# Sequence changes in a minibinder against an RNase H type-1 domain-containing protein

The target was an RNase H type-1 domain-containing protein from Enterococcaceae.

Target sequence: MRNFMIKINTDASTHPKHKVSVGCFIIKKEDQTIVETFPLDATDNHVAEFQTMILALEYCLQNNWQKDLIFIYSDSSIVVKSFHKRYVKKDVFLPLLSKLLVLSQEFSDLTIEWIPQESNKMADHHAKQELKKELKRQKKSPK

Starting binder sequence: MKNMTLKLKRDGFEYLARYDEEEKDFIVSVTILKKGVTVEEMIEAFRFGYVILEEFKKIYDAQ

This is the structural model for those sequences.
């Protein structure tokens, strides 16, 4: 079976006052570009970044891409460092890093790397645009 | 400056306790060595890792 190279950019956007988070991942596979945005049940941006990467890996498994060469990029130093060091810095990240580590075992060639924010602008743009939409939806259903 | 570490393998996990210069703190890393690990197992492995880390701190401080 032919293995493909898959490149994934992840990002999340959180409004701390309204406690609304949105995640985005952008997948480039062959000629295909897939953009997914989704609301997240998180009030902390670092938690949202973990959740977004988890959802990106789950998306890959749902499409049976676990045997492909996968590169995932994040501008979150906490997510990338925690994964590389296999180390939990705060208790709130314990179940998130645990999930990431367990999921990663399903993949043959998974690389998670840090990139600067200026190299992640498309994922950031989509996350911010979707955050604006989510805030409008929640204003019509007051908390 | 001490370069000591504590490494332990138990129940399909490897624990490595050390002082990390980048974090400026003691950390423990937990590595999966077996298949079929559940998230709940991984969480418990990290909790046991904290026990190992506290023992390492005592050994380190006794130097």
């Amino acid at each position: 079976m032919r293995n493909f190279m898959i490149k994934i950019n992840t990002d999340a956007s959180t409004h701390p006052k309204h406690k609304v988070s949105v995640g985005c991942f952008i997948i480039k596979k062959e000629d295909q570009t897939i953009v997914e945005t989704f609301p997240l049940d998180a009030t902390d941006n670092h938690v949202a970044e973990f959740q977004t990467m988890i959802l990106a890996l789950e998306y890959c498994l749902q499409n049976n891409w676990q045997k492909d060469l996968i590169f995932i990029y994040s501008d979150s130093s906490i997510v990338v460092k925690s994964f590389h060091k296999r180390y939990v810095k705060k208790d709130v990240f314990l179940p998130l890093l645990s999930k990431l580590l367990v999921l990663s075992q399903e993949f043959s060639d998974l690389t998670i790397e840090w990139i600067p924010q200026e190299s992640n602008k498309m994922a950031d743009h989509h996350a911010k645009q979707e955050l604006k939409k989510e805030l409008k939806r929640q204003k019509k259903s007051p908390k | 400056m001490k370069n000591m570490t504590l490494k332990l393998k138990r129940d399909g996990f490897e624990y490595l306790a050390r002082y990390d210069e980048e974090e400026k703190d003691f950390i423990v890393s937990v590595t999966i060595l077996k298949k079929g690990v559940t998230v709940e197992e991984m969480i418990e492995a990290f909790r046991f890792g904290y026990v190992i880390l506290e023992e390492f701190k005592k050994i380190y401080d006794a130097q």

All structures and outcomes were computed, with each design judged on its predicted interface and not by experiment.

Round 1. The binder change V37L made predicted affinity fall sharply, and the starting design remained the incumbent. V37 sat in a loop and only grazed target V102, yet with leucine the binder could not be placed reliably. The loop may have lacked room for a longer side chain, although so slight a contact did not explain the loss.

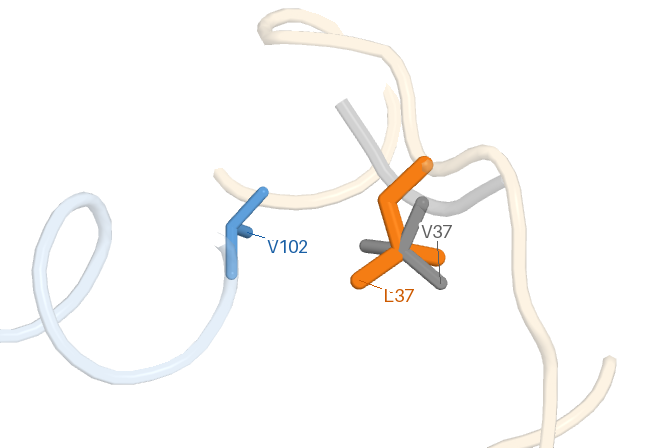
V37L overlaid on the earlier pose near target V102, with the old side chain gray, the new one orange and target residues blue. Dashes in these pictures mark polar contacts in a single prediction; a bond that most other predictions lack is treated as absent in the text.

Round 2. Together, D20R and F46R came out far behind in the prediction. D20, on binder strand 2, had formed a salt bridge with target K85, while F46, on helix 1, had nestled among target R86, V88, L94, L97 and L101. The variant had no dependable bound structure. Repulsion from K85 and a charge in a largely nonpolar site were both plausible causes, but could not be separated.

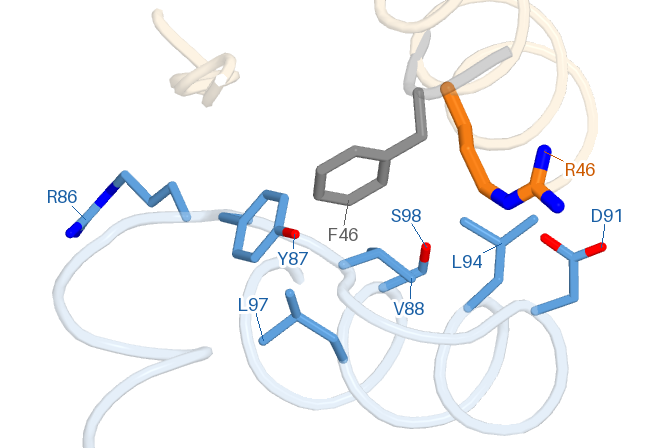
F46R overlaid on the earlier pose, among target residues including R86, V88, L94 and L97.

Round 3. D20L outperformed the starting design in silico and became the incumbent. The salt bridge to target K85 gave way to a glancing contact. Elsewhere, binder D25 gained a salt bridge to target K89 and binder Y50 a hydrogen bond to the backbone of target V88, while binder F46 lost its contact with V88. The new polar contacts may have outweighed the losses.

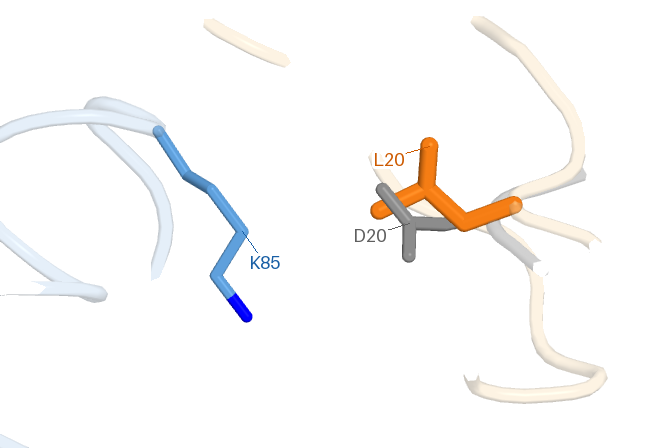
D20L beside target K85.

Round 4. With K24E, predicted binding was weaker, and the change was dropped. Neither lysine nor glutamate at this strand 3 position touched the target consistently, so the contacts did not explain the cost of reversing the charge.

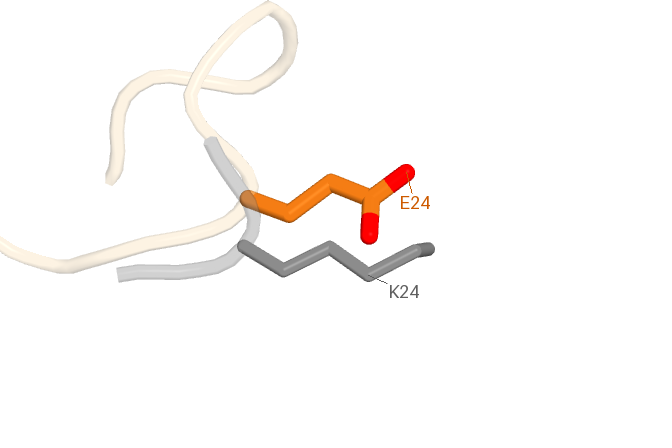
K24E, with no target residue near enough to be drawn.

Round 5. The pair I27K and T31N was far inferior by the score. On binder strand 3, I27 had rested against target K85 and Y87, and T31 had hydrogen-bonded to target R86. The variant's placement was uncertain. Lysine may have been repelled by K85, or asparagine may have failed to reproduce the hydrogen bond.

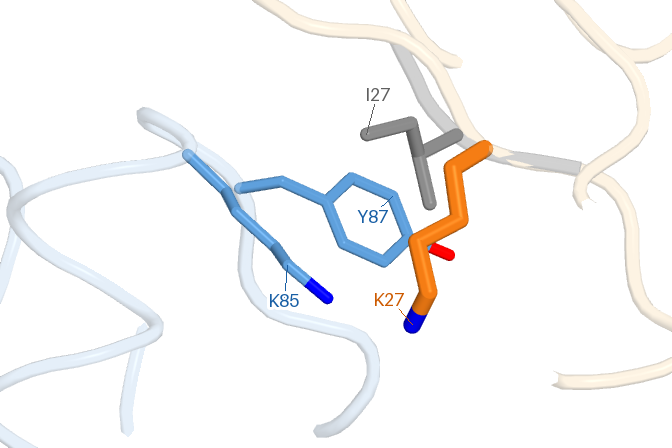
I27K with target K85 and Y87.

Round 6. I27V combined with V30I underperformed badly in silico. Binder I27 had lain against target K85 and Y87, and the backbone of V30 had hydrogen-bonded to that of target R86, but no reliable complex emerged for the variant. Both changes preserved nonpolar, branched side chains, which suggested that exact size mattered at one or both positions.

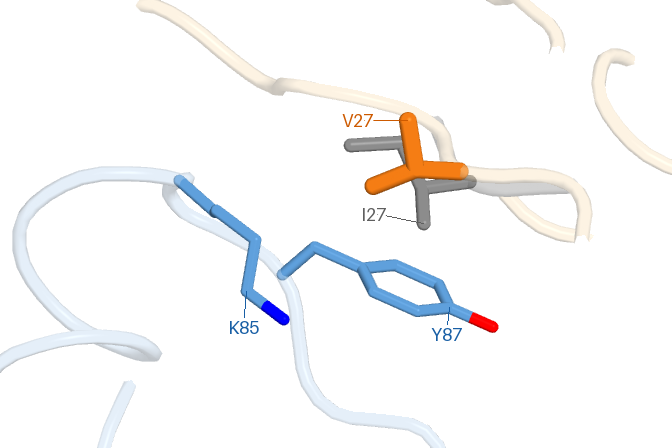
I27V superimposed on the earlier pose, with target K85 and Y87.

Round 7. With D25P and L53Y, predicted affinity fell steeply. The salt bridge from binder D25 to target K89 disappeared, as did the contact from L53, on helix 1, to target Y87. The binder shifted, and its E23 also lost a salt bridge to target K85. Proline could have distorted strand 3 besides removing a charge, and tyrosine could have crowded the helix face.

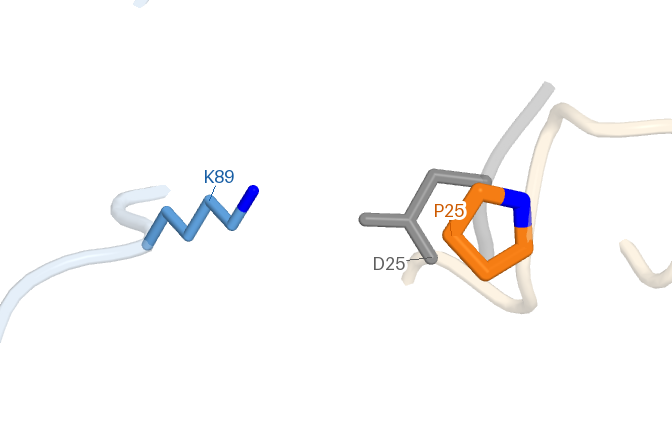
D25P near target K89.

Round 8. V28I and R47K together gave much weaker predicted binding. Binder V28, on strand 3, had packed against target Y87, whereas isoleucine only brushed R86 and Y87. On helix 1, R47 had leaned on target L94, but lysine made no lasting contact. Either loss of packing could have been responsible.

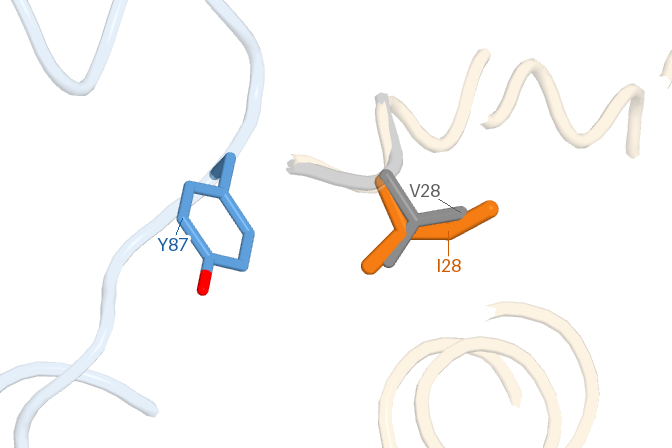
V28I next to target Y87.

Round 9. E23D with I43M came out ahead in the prediction, and both joined D20L in the new incumbent. The shorter acid at binder loop position 23 kept the salt bridge to target K85, and methionine on helix 1 covered target L94 and P95 as isoleucine had. Binder V39 lost its contact with target V102. A better-placed charge or a more flexible nonpolar side chain may have helped, but the contacts showed no clear cause and neither change was tested alone.

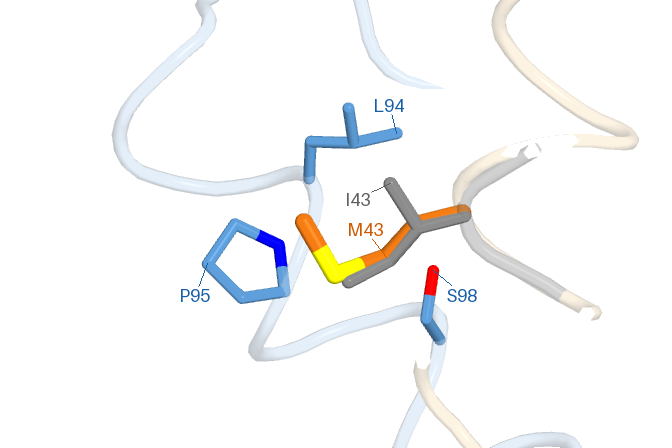
I43M with target L94, P95 and S98.

Round 10. M42R was far inferior to the incumbent by the score. Methionine on binder helix 1 had fitted against target S98, L101 and V102, and arginine left the binding mode unresolved. This mostly nonpolar patch probably could not compensate for burying a charge, and nearby target K99 may have added repulsion.

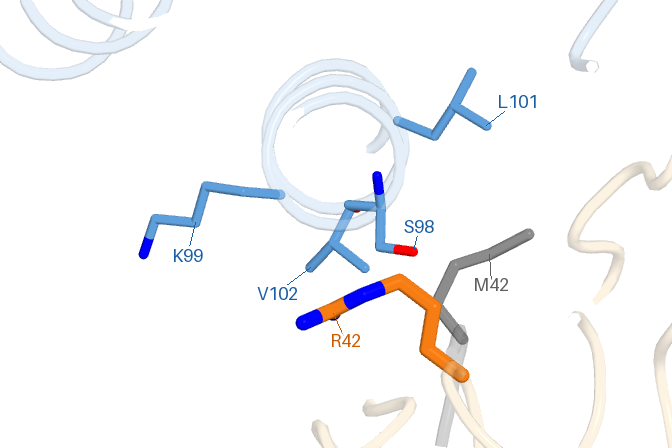
M42R overlaid on the earlier pose, with target S98, K99, L101 and V102.

Round 11. F46Y caused a large fall in predicted affinity. Phenylalanine had sat among target R86, L94, L97 and L101. The variant bound in a different orientation, with tyrosine hydrogen-bonding to the backbone of target P95 and touching P95, S98 and K99. The original site apparently accommodated the added hydroxyl poorly, and the new contacts seemed an inadequate substitute.

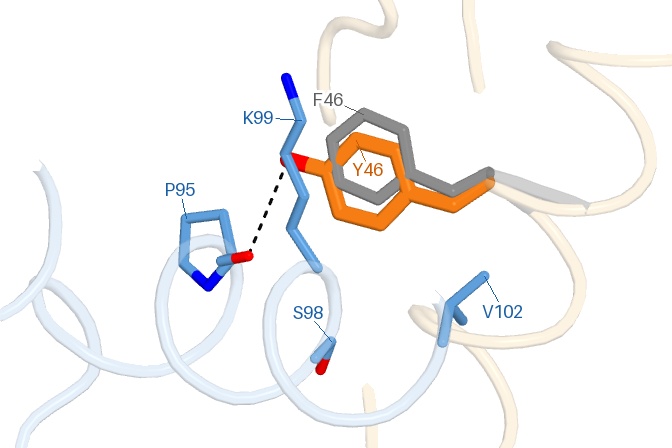
F46Y with the old binder overlaid on the new pose, beside target P95, S98, K99 and V102.

Round 12. L53W underperformed in silico by a wide margin. Leucine on the binder helix had contacted target Y87, whereas the tryptophan variant could not be positioned with confidence. Its double ring was probably too bulky for the space.

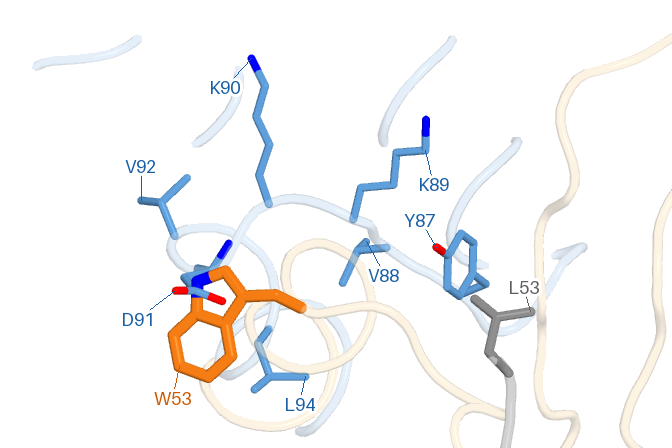
L53W superimposed on the earlier pose, among target residues including Y87, V88, K89 and L94.

Round 13. Predicted binding was much weaker with T5S. Neither threonine nor serine at this binder loop position made a persistent target contact, so the interface offered no explanation. An effect on the binder's own fold was possible.

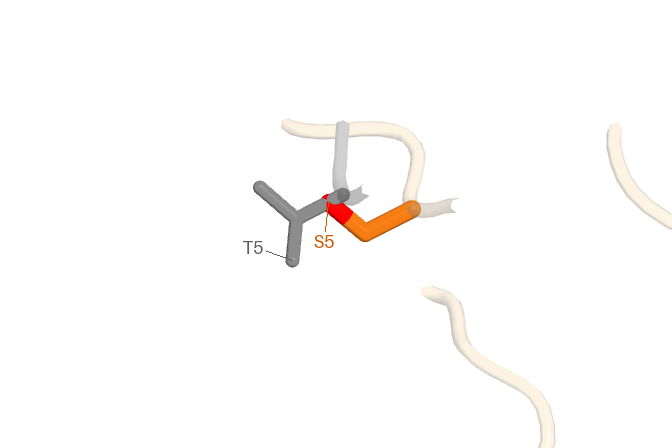
T5S, with no target residue within drawing distance.

Round 14. L53Y alone came out far behind in the prediction. Binder L53 had met target Y87, but tyrosine yielded no trustworthy bound arrangement. The change was thus costly without the D25P that accompanied it in round 7. Taken with round 12, this suggested that large aromatic rings fitted poorly here.

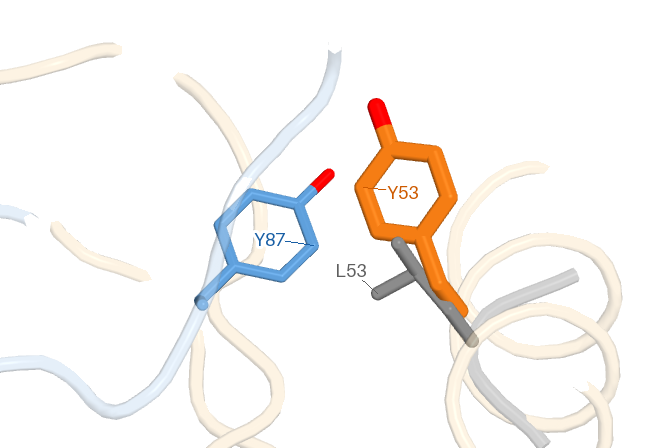
L53Y overlaid on the earlier pose, beside target Y87.

Round 15. With L20D, a return to the starting residue, predicted affinity rose, and the variant became the incumbent. Leucine had packed against target K85, and aspartate restored the salt bridge. Binder D23 also gained a bridge to target K81, while binder V39 and F46 picked up contacts with target V102 and S98, respectively. Because the opposite change had helped in round 3, the preference at position 20 appeared to depend on E23D, I43M or both.

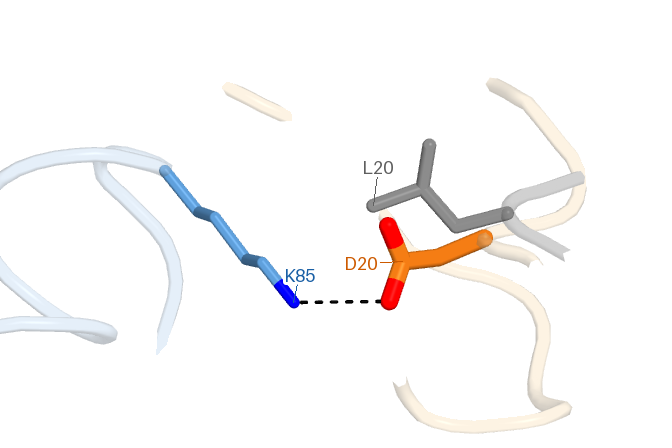
L20D beside target K85.

Round 16. Y50E was about level with the incumbent by the score and was not carried forward. Tyrosine on the binder helix had lain against target Y87 and hydrogen-bonded to the backbone of target V88, whereas glutamate only skimmed Y87. Those contacts may have contributed little, or attraction to the lysine-rich target surface may have offset their loss.

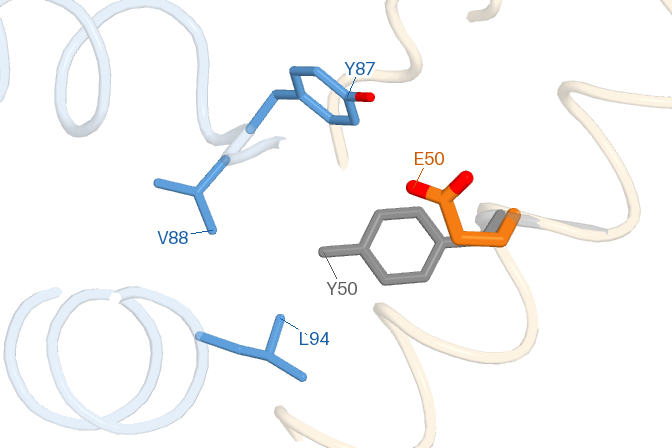
Y50E with target Y87, V88 and L94.

Round 17. V28F underperformed heavily in silico, leaving the incumbent in place. Valine on binder strand 3 had abutted target Y87, and phenylalanine gave no reliable complex. The ring may have overfilled a tight space, a reading consistent with the poorer packing of isoleucine in round 8.

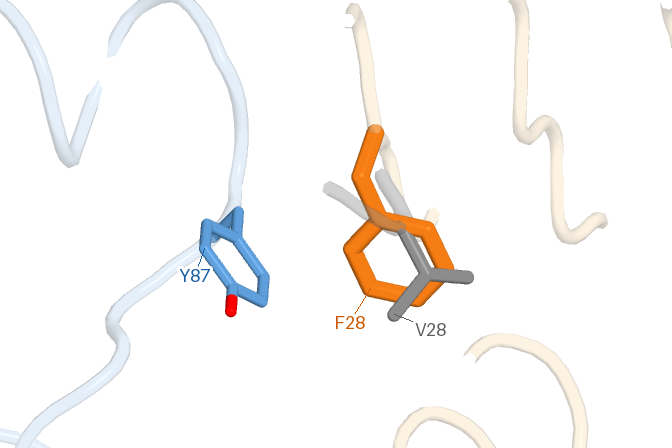
V28F superimposed on the earlier pose, next to target Y87.

The best design overall came from round 15 and differed from the start only by E23D and I43M. It was far superior to the starting design by the score, and its interface was predicted with confidence.

Final binder sequence: MKNMTLKLKRDGFEYLARYDEEDKDFIVSVTILKKGVTVEEMMEAFRFGYVILEEFKKIYDAQ

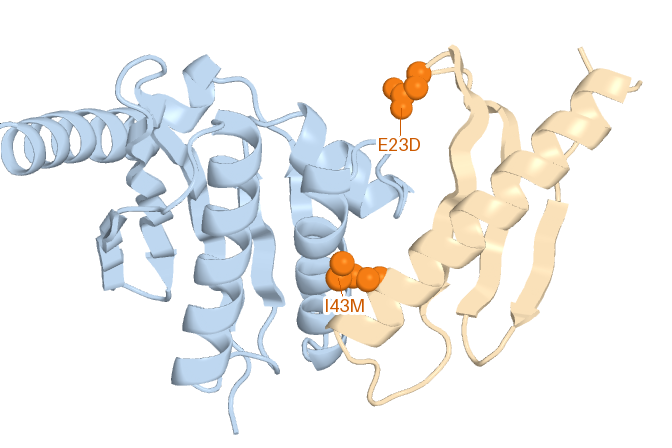
The whole final complex, with the target pale blue, the binder pale orange and the side chains changed by E23D and I43M as orange spheres.

Overall, the predictions favored a binder that met the target helix from L94 to Q105 with nonpolar side chains: I32, V39, M42, M43 and F46. Alongside it, binder S29, V30 and T31 hydrogen-bonded to target K85 or R86, while the aliphatic binder residues I27, V28 and L53 gathered around target Y87. Acids at binder positions 20, 22, 23 and 25 paired with target K81, K85 and K89, although aspartate at 20 was preferred to leucine only with D23 and M43 present. Binder Y50 could give way to glutamate at little predicted cost.

The predictions disfavored arginine at binder position 42, a ring hydroxyl at 46, aromatic bulk at 28 or 53, and leucine at 37. The paired changes also argued for leaving strand 3 and R47 intact, without isolating a cause. Lack of target contact did not make a binder position free to vary, since both T5S and K24E weakened predicted binding.